Swapping side chains on a minibinder for an Hpt domain

The target is an Hpt domain-containing protein from Pseudomonadota, and the sequence shown may be one domain of it.

Target sequence: MNNEVLAPMMLNIKRQEMQDRGGVNWLIDLFISELPNYLKELELAIDINDNEELYLAAHKFKGSCSSLGADDLVATCKQLENLAKEEDLAKAAQIIEEIPKKIELLIAAMKQDKIDHPE

Starting binder, 63 residues: MSEEVSEEQRRLVKEVVKRVRKSPKELTREEIDRVIREVIRKSRSPSMPFLLYDAVQEVVAED

Predicted structure:
């Protein structure tokens, strides 16, 4: 099963809702700027060897990705939540190593979405 | 089905709005941006800019 880097339906809905309130592109920019912090929280949980911290960081990141339609990262975060419950931080660290590339792809997709929907 | 921010996040929104708000008027975009960023960073709950934006507007309207 392939999950989309950025599924368009969620942003299409939000653009309609935000049409009279300055659009959504600035909120997309805000989310993009926070992506390194989400990753740092995951990495910190691994560094301190804390399964509960990993679960909470993954759960937090998952919610943000889900509401934007970043379905590939949602799936990754679900995997991390499960690994935290299983107390398998070694495998979680391996999965987290994939996240910088996934973030790069997400940022590119979001930038293209903004180009396709000028405000 | 609409989603809402957690109770933790609503409390954080109220706290940050009080600190950032310079007047009884509506918040500027820059002020809203600061509220959302701060709540995202402080909260342990799933944080979504769109839901936080709605929560900020709700808190401002309650005054």
């Amino acid at each position: 099963m392939n999950n989309e880097v950025l599924a368009p339906m969620m942003l299409n809905i939000k653009r309609q809702e935000m049409q009279d309130r300055g659009g959504v592109n600035w909120l997309i920019d805000l989310f993009i700027s926070e992506l390194p912090n989400y990753l740092k929280e995951l990495e910190l949980a691994i560094d301190i060897n804390d399964n509960e911290e990993l679960y909470l960081a993954a759960h937090k990141f998952k919610g943000s990705c889900s509401s934007l339609g970043a379905d590939d990262l949602v799936a990754t975060c679900k995997q991390l939540e499960n690994l935290a419950k299983e107390e398998d931080l070694a495998k979680a660290a391996q999965i987290i190593e994939e996240i910088p590339k996934k973030i790069e792809l997400l940022i590119a997709a979001m930038k293209q979405d903004k180009i396709d929907h000028p405000e | 089905m609409s989603e809402e921010v957690s109770e933790e996040q609503r409390r954080l929104v109220k706290e940050v709005v009080k600190r950032v708000r310079k007047s009884p008027k509506e918040l500027t975009r820059e002020e809203i941006d600061r509220v959302i960023r701060e709540v995202i960073r402080k909260s342990r709950s799933p944080s979504m800019p769109f839901l936080l934006y709605d929560a900020v507007q709700e808190v401002v309207a309650e005054d």

The site is mostly helical, with nonpolar residues such as W26, L27, L30 and L68 alongside charged ones such as R21, E34 and K60. The binder meets it with its second and third helices and the loop between them. Every structure here is modelled, and every verdict on binding is a computed prediction, not a measurement. Each step makes one swap in the reference, the best design so far.

Problem: Y53, on the binder's third helix, rests against target M18, R21 and W26. Is Y53->P a predicted gain or loss?

Solution: Seemingly a large loss. The model cannot place the variant reliably. Proline removes the aromatic ring and lacks the backbone NH a helix needs, so both packing and helix shape probably suffer.

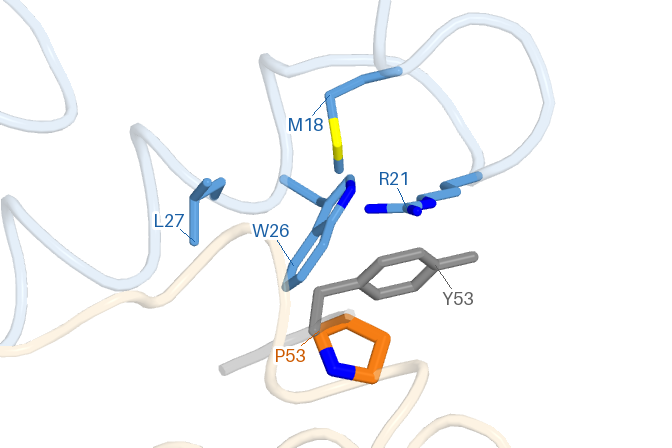
Y53->P near target M18, R21, W26 and L27, with the old side chain gray, the new one orange and target residues blue. In every panel, a dashed line is a polar contact in that particular model; a bond that most other predictions lack is treated as absent in the text.

Problem: R29, on the binder's second helix, lies against target W26 and hydrogen-bonds to the backbone of G22. Is R29->K predicted to bind less well than the reference?

Solution: No, comparable binding is predicted, and R29 stays. Lysine keeps the W26 contact without the hydrogen bond, suggesting that a long, positive side chain beside the ring is enough.

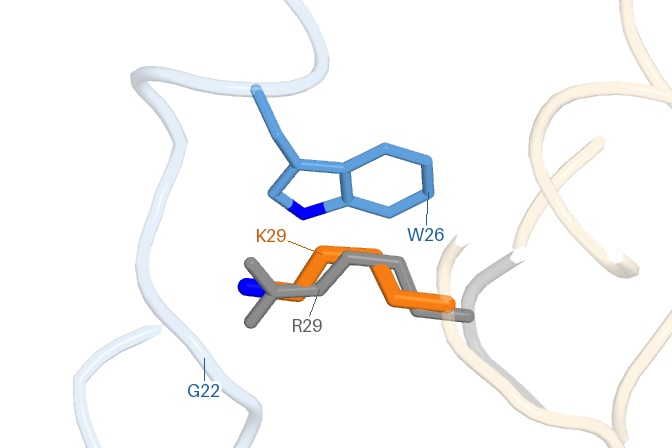
R29->K beside target G22 and W26.

Problem: Binder R37, also on the second helix, touches target L30, hydrogen-bonds to S33 and forms a salt bridge with E34. Does R37->M help or hurt in the model?

Solution: It hurts, and no trustworthy pose emerges. Methionine cannot make arginine's polar contacts, but without a pose there is no telling whether that is the cause.

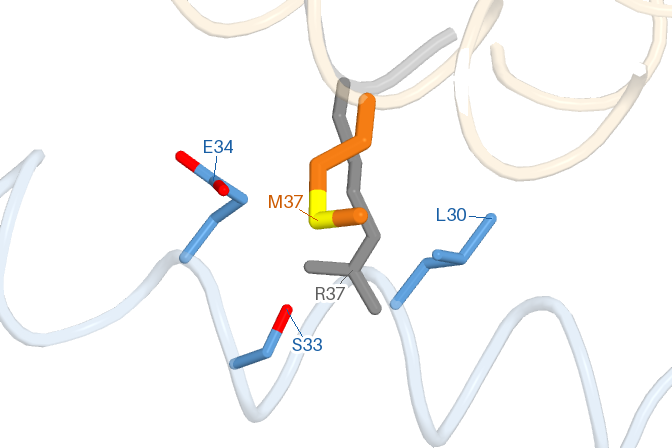
R37->M with target L30, S33 and E34.

Problem: Is R37->K, at that same position against target L30, S33 and E34, a predicted gain or loss?

Solution: Seemingly a wash, so R37 remains. Lysine holds on to L30 but shows neither the hydrogen bond nor the salt bridge, so those links appear dispensable.

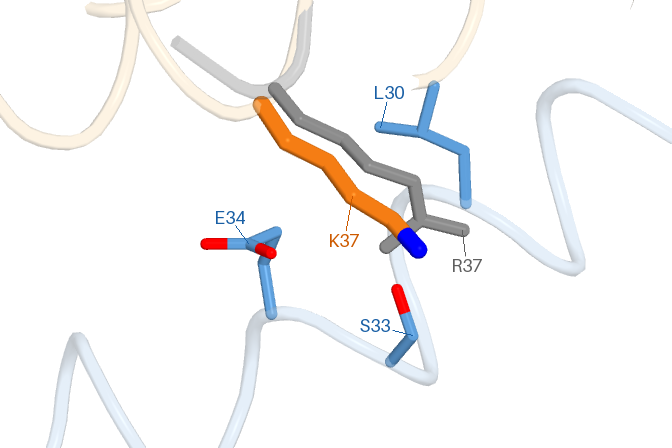
R37->K with target L30, S33 and E34.

Problem: Q57, on the binder's third helix, has no lasting contact with the target. Would one expect Q57->E to bind less well than the reference?

Solution: No, better binding is expected, and this becomes the reference. E57 forms a salt bridge with target R21, which already pairs with binder D54. Binder Y53 also gains a hydrogen bond to the R21 backbone, and binder F50 reaches target M18. The added negative charge likely steadies this edge of the interface.

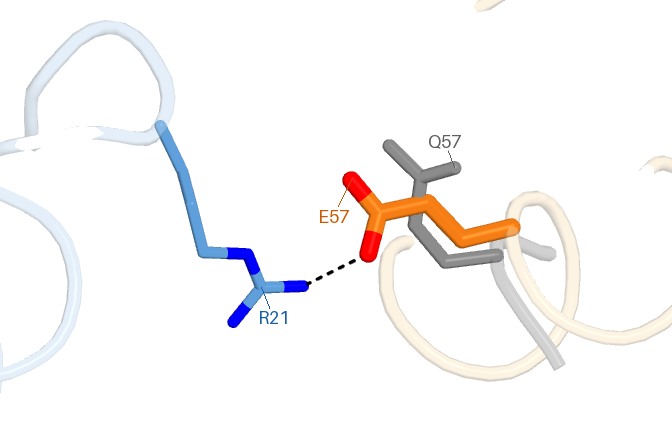
Q57->E beside target R21.

Problem: F50, on the binder's third helix, nestles among target K14, M18, V24, L27 and L68. Does F50->Y help or hurt predicted binding?

Solution: It hurts. Tyrosine hydrogen-bonds to K14 and touches it and target S67, but leaves the nonpolar residues. Binder Y53 loses its bond to the target R21 backbone, while binder R29 gains one. The hydroxyl probably suits this greasy pocket poorly, and the new bonds do not make up for the lost packing.

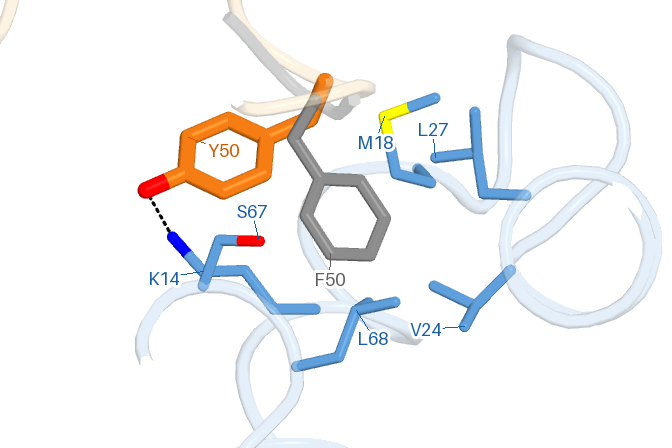
F50->Y among target K14, M18, V24, L27, S67 and L68.

Problem: Binder R37 still meets target L30, S33 and E34. Does the model count R37->H as a gain or a loss?

Solution: Seemingly a large loss, with no dependable placement of the binder. Histidine's short, stiff ring may be unable to lie against L30 as arginine and lysine do, though no contacts confirm this.

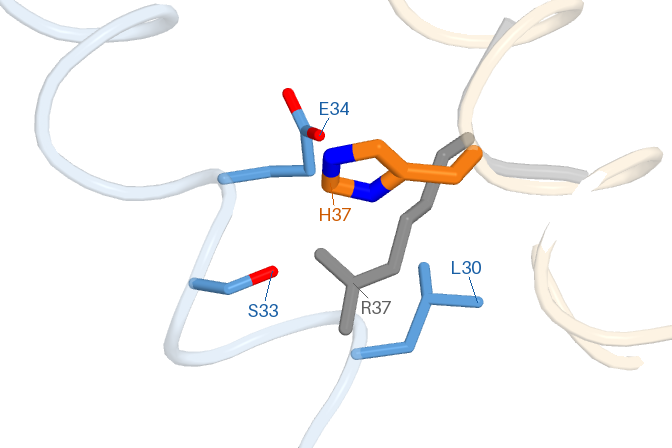
R37->H with target L30, S33 and E34.

Problem: S47, in the binder's loop, touches target Y38 and makes a backbone hydrogen bond to S64. Is weaker binding predicted for S47->N?

Solution: No, similar binding is predicted, and S47 stays. Asparagine keeps a backbone bond to S64, hydrogen-bonds to Y38 and leans on target K60. Another small polar residue seems to serve equally well.

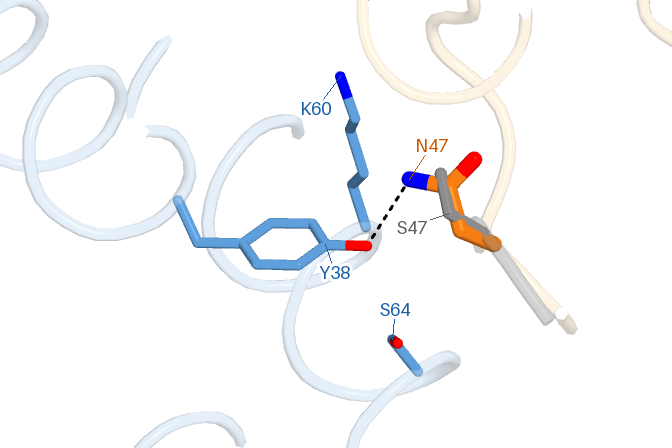
S47->N near target Y38, K60 and S64.

Problem: Binder S43, also in the loop, has a backbone hydrogen bond with target K60. Is S43->W predicted to help or hurt?

Solution: It hurts badly, leaving the binder's position uncertain. Tryptophan is far larger than serine and may crowd the loop out of the shape that brings its backbone to K60.

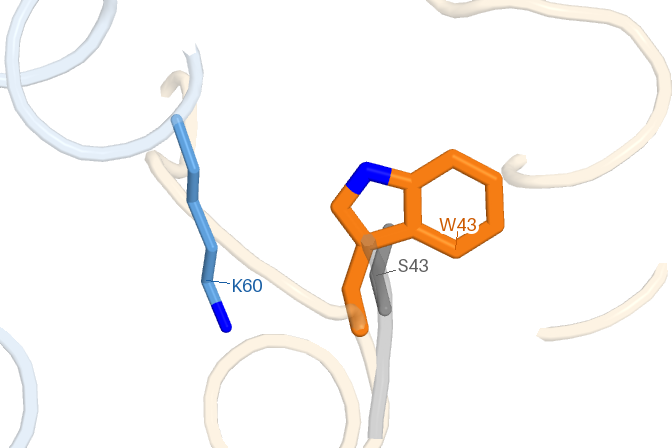
S43->W near target K60, with the variant laid onto the earlier design's pose.

Problem: P49, at the start of the binder's third helix, only grazes target L27 and S67. Is P49->E a predicted gain or loss?

Solution: Seemingly a large loss, and the model settles on no convincing complex. Glutamate would face a largely nonpolar patch, where burying a charge is probably costly.

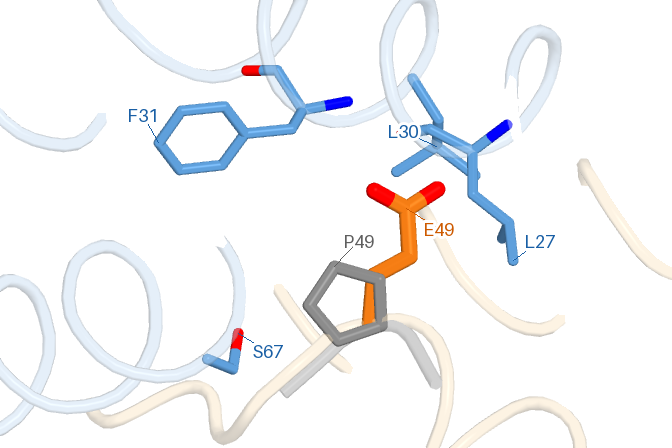
P49->E near target L27, L30, F31 and S67, with the variant laid onto the earlier design's pose.

Problem: Binder F50 sits against target K14, M18, V24, L27 and L68. Would one expect F50->M to bind less well?

Solution: Yes, weaker binding is predicted. Methionine touches target K14, E17 and M18 but gives up V24, L27 and L68, and binder Y53 loses its bond to the target R21 backbone. A flexible chain apparently fills the pocket less well than a flat ring.

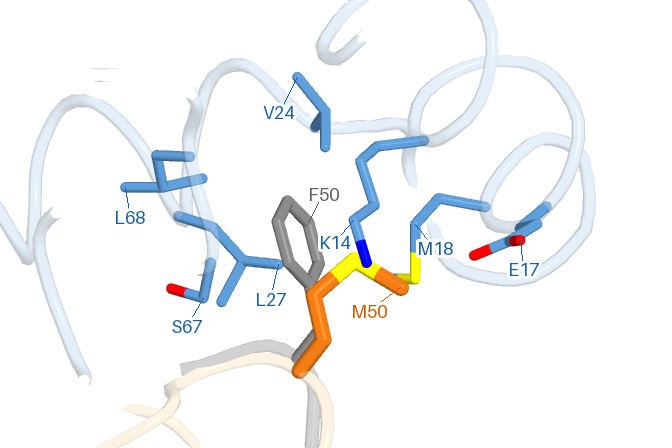
F50->M among target K14, E17, M18, V24, L27, S67 and L68.

Problem: Binder P49 still makes only glancing contact with target L27 and S67. Does P49->I help or hurt in the model?

Solution: It helps, and I49 joins E57 in the reference. Isoleucine fits against target L27, L30 and F31, although binder F50 no longer touches target M18. A branched hydrocarbon likely covers nonpolar surface that proline leaves unused, which also fits glutamate's poor showing.

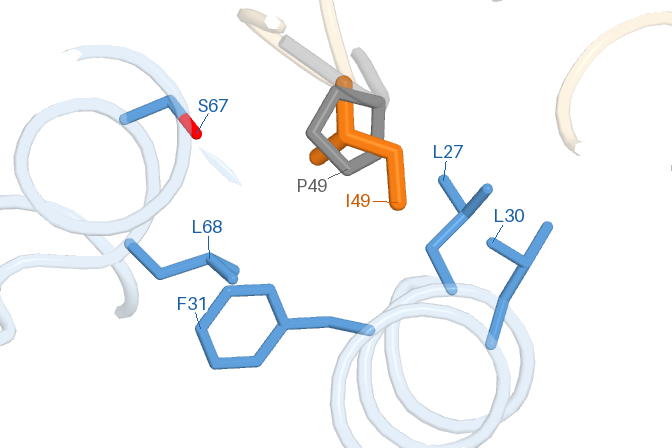
P49->I near target L27, L30, F31, S67 and L68.

Problem: Binder S47 links the loop to target S64 through a backbone hydrogen bond. Is S47->A a predicted gain or loss?

Solution: Seemingly a large loss, with no reliable pose. Alanine could make the same backbone bond, so that contact does not explain the result. Since asparagine is tolerated, a polar side chain may help hold the loop's shape.

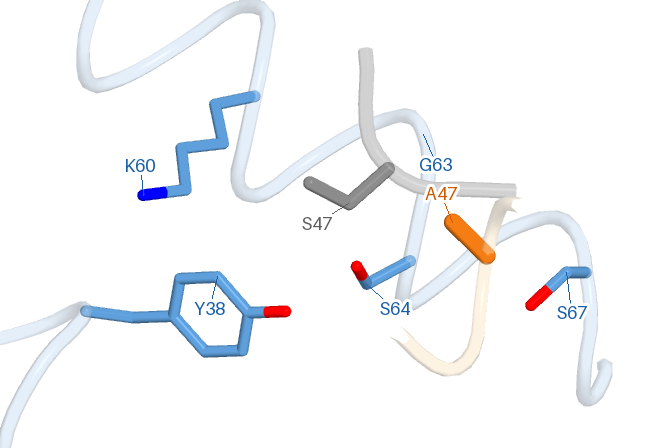
S47->A near target Y38, K60, G63, S64 and S67.

Problem: M48, in the binder's loop, rests on target S67. Is M48->S expected to bind less well than the reference?

Solution: No, better binding is predicted, and S48 enters the reference. Serine merely brushes S67, so added contact does not account for the gain. A small polar residue may simply suit this turn into the helix.

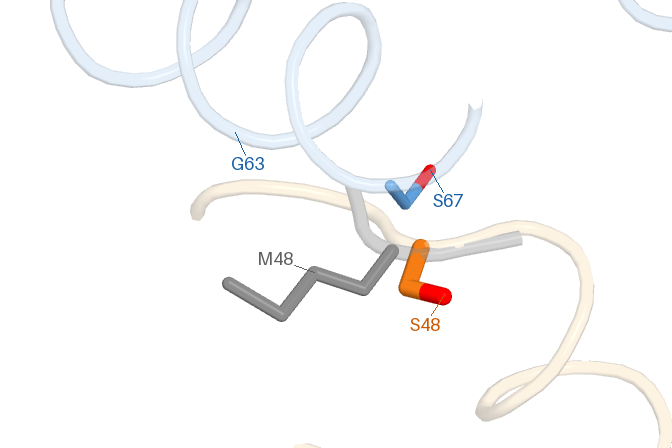
M48->S beside target G63 and S67.

Problem: Binder F50 now contacts target K14, V24, L27 and L68. Is F50->I predicted to help or hurt?

Solution: It hurts. Isoleucine keeps only K14, and binder R41 stops pressing against target E34. As with methionine, being nonpolar seems insufficient without the size and shape of the phenyl ring.

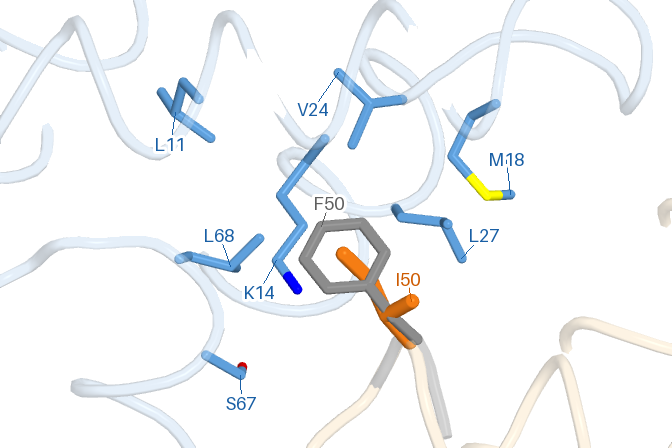
F50->I among target L11, K14, M18, V24, L27, S67 and L68.

Problem: Binder R29 lies along target W26 and bonds to the G22 backbone. Does the model count R29->D as a gain or a loss?

Solution: Seemingly a loss. Aspartate makes no persistent target contact, and binder D33 slips off target L30. Short and negative, it probably cannot cover the tryptophan ring as arginine and lysine do.

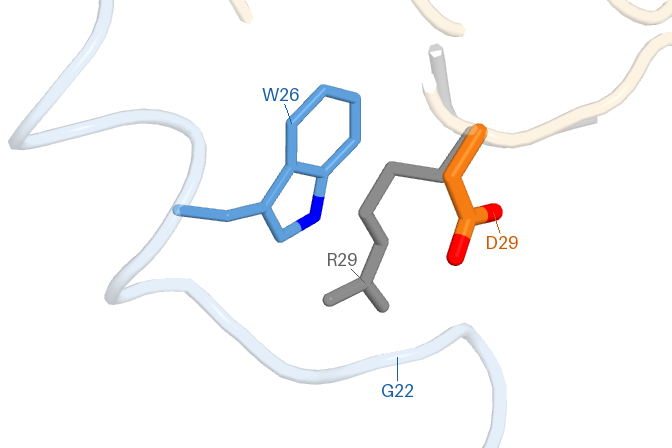
R29->D beside target G22 and W26.

Problem: Binder R37 touches target L30 and has polar links to S33 and E34. Would one expect R37->L to bind less well than the reference?

Solution: No, comparable binding is expected, and R37 stays. Leucine sits against L30 and E34, while binder Y53 picks up target L27. Packing on the L30 patch, shared by arginine, lysine and leucine, seems to matter more than charge. The contacts do not explain why methionine fares worse.

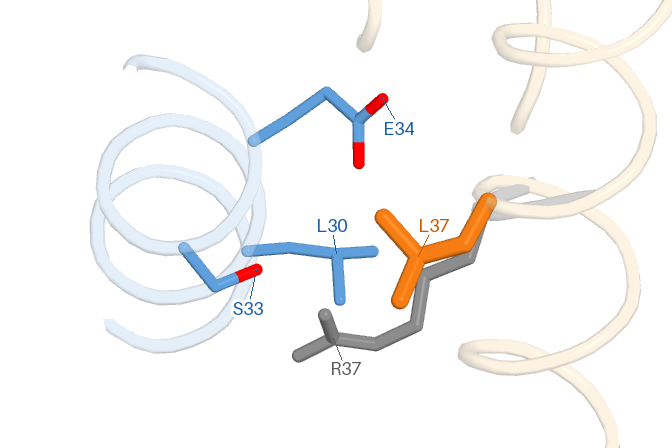
R37->L with target L30, S33 and E34.

The best design overall carries Q57->E, P49->I and M48->S. It is predicted to bind far better than the start, and its modelled interface is confident.

Final binder: MSEEVSEEQRRLVKEVVKRVRKSPKELTREEIDRVIREVIRKSRSPSSIFLLYDAVEEVVAED

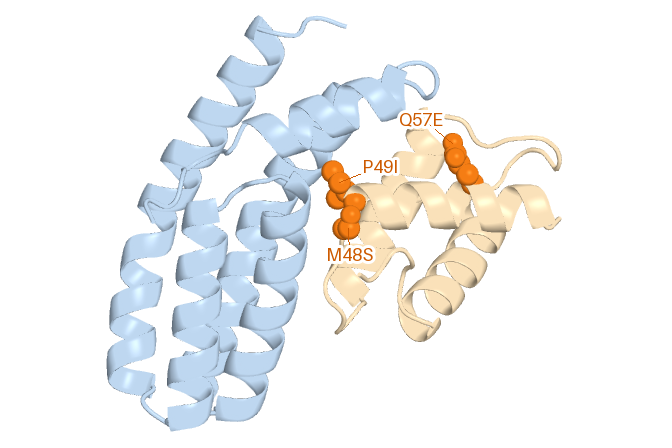
The whole final complex, with the target pale blue, the binder pale orange and the side chains that differ from the start as orange spheres.

What does this target want from a binder? The predictions favor nonpolar packing from the third helix: isoleucine at 49, which ends up against target L27 and L68, and phenylalanine at 50, against K14, V24, L27 and L68. Beside them they favor keeping Y53 on target M18, R21 and W26, with acidic residues at 54 and 57 facing R21.

On the second helix, they favor arginine or lysine at 29, against target W26, and arginine, lysine or leucine at 37, against L30. Binder I32, D33, I36, I40, R41, R44 and P46 also make contacts, but are untested. In the loop, whose backbone bonds to target K60 and S64, small polar side chains do best: serine at 43 and 48, and serine or asparagine at 47.

The predictions disfavor aspartate at 29, methionine or histidine at 37, tryptophan at 43, alanine at 47, glutamate at 49, tyrosine, methionine or isoleucine at 50, and proline at 53.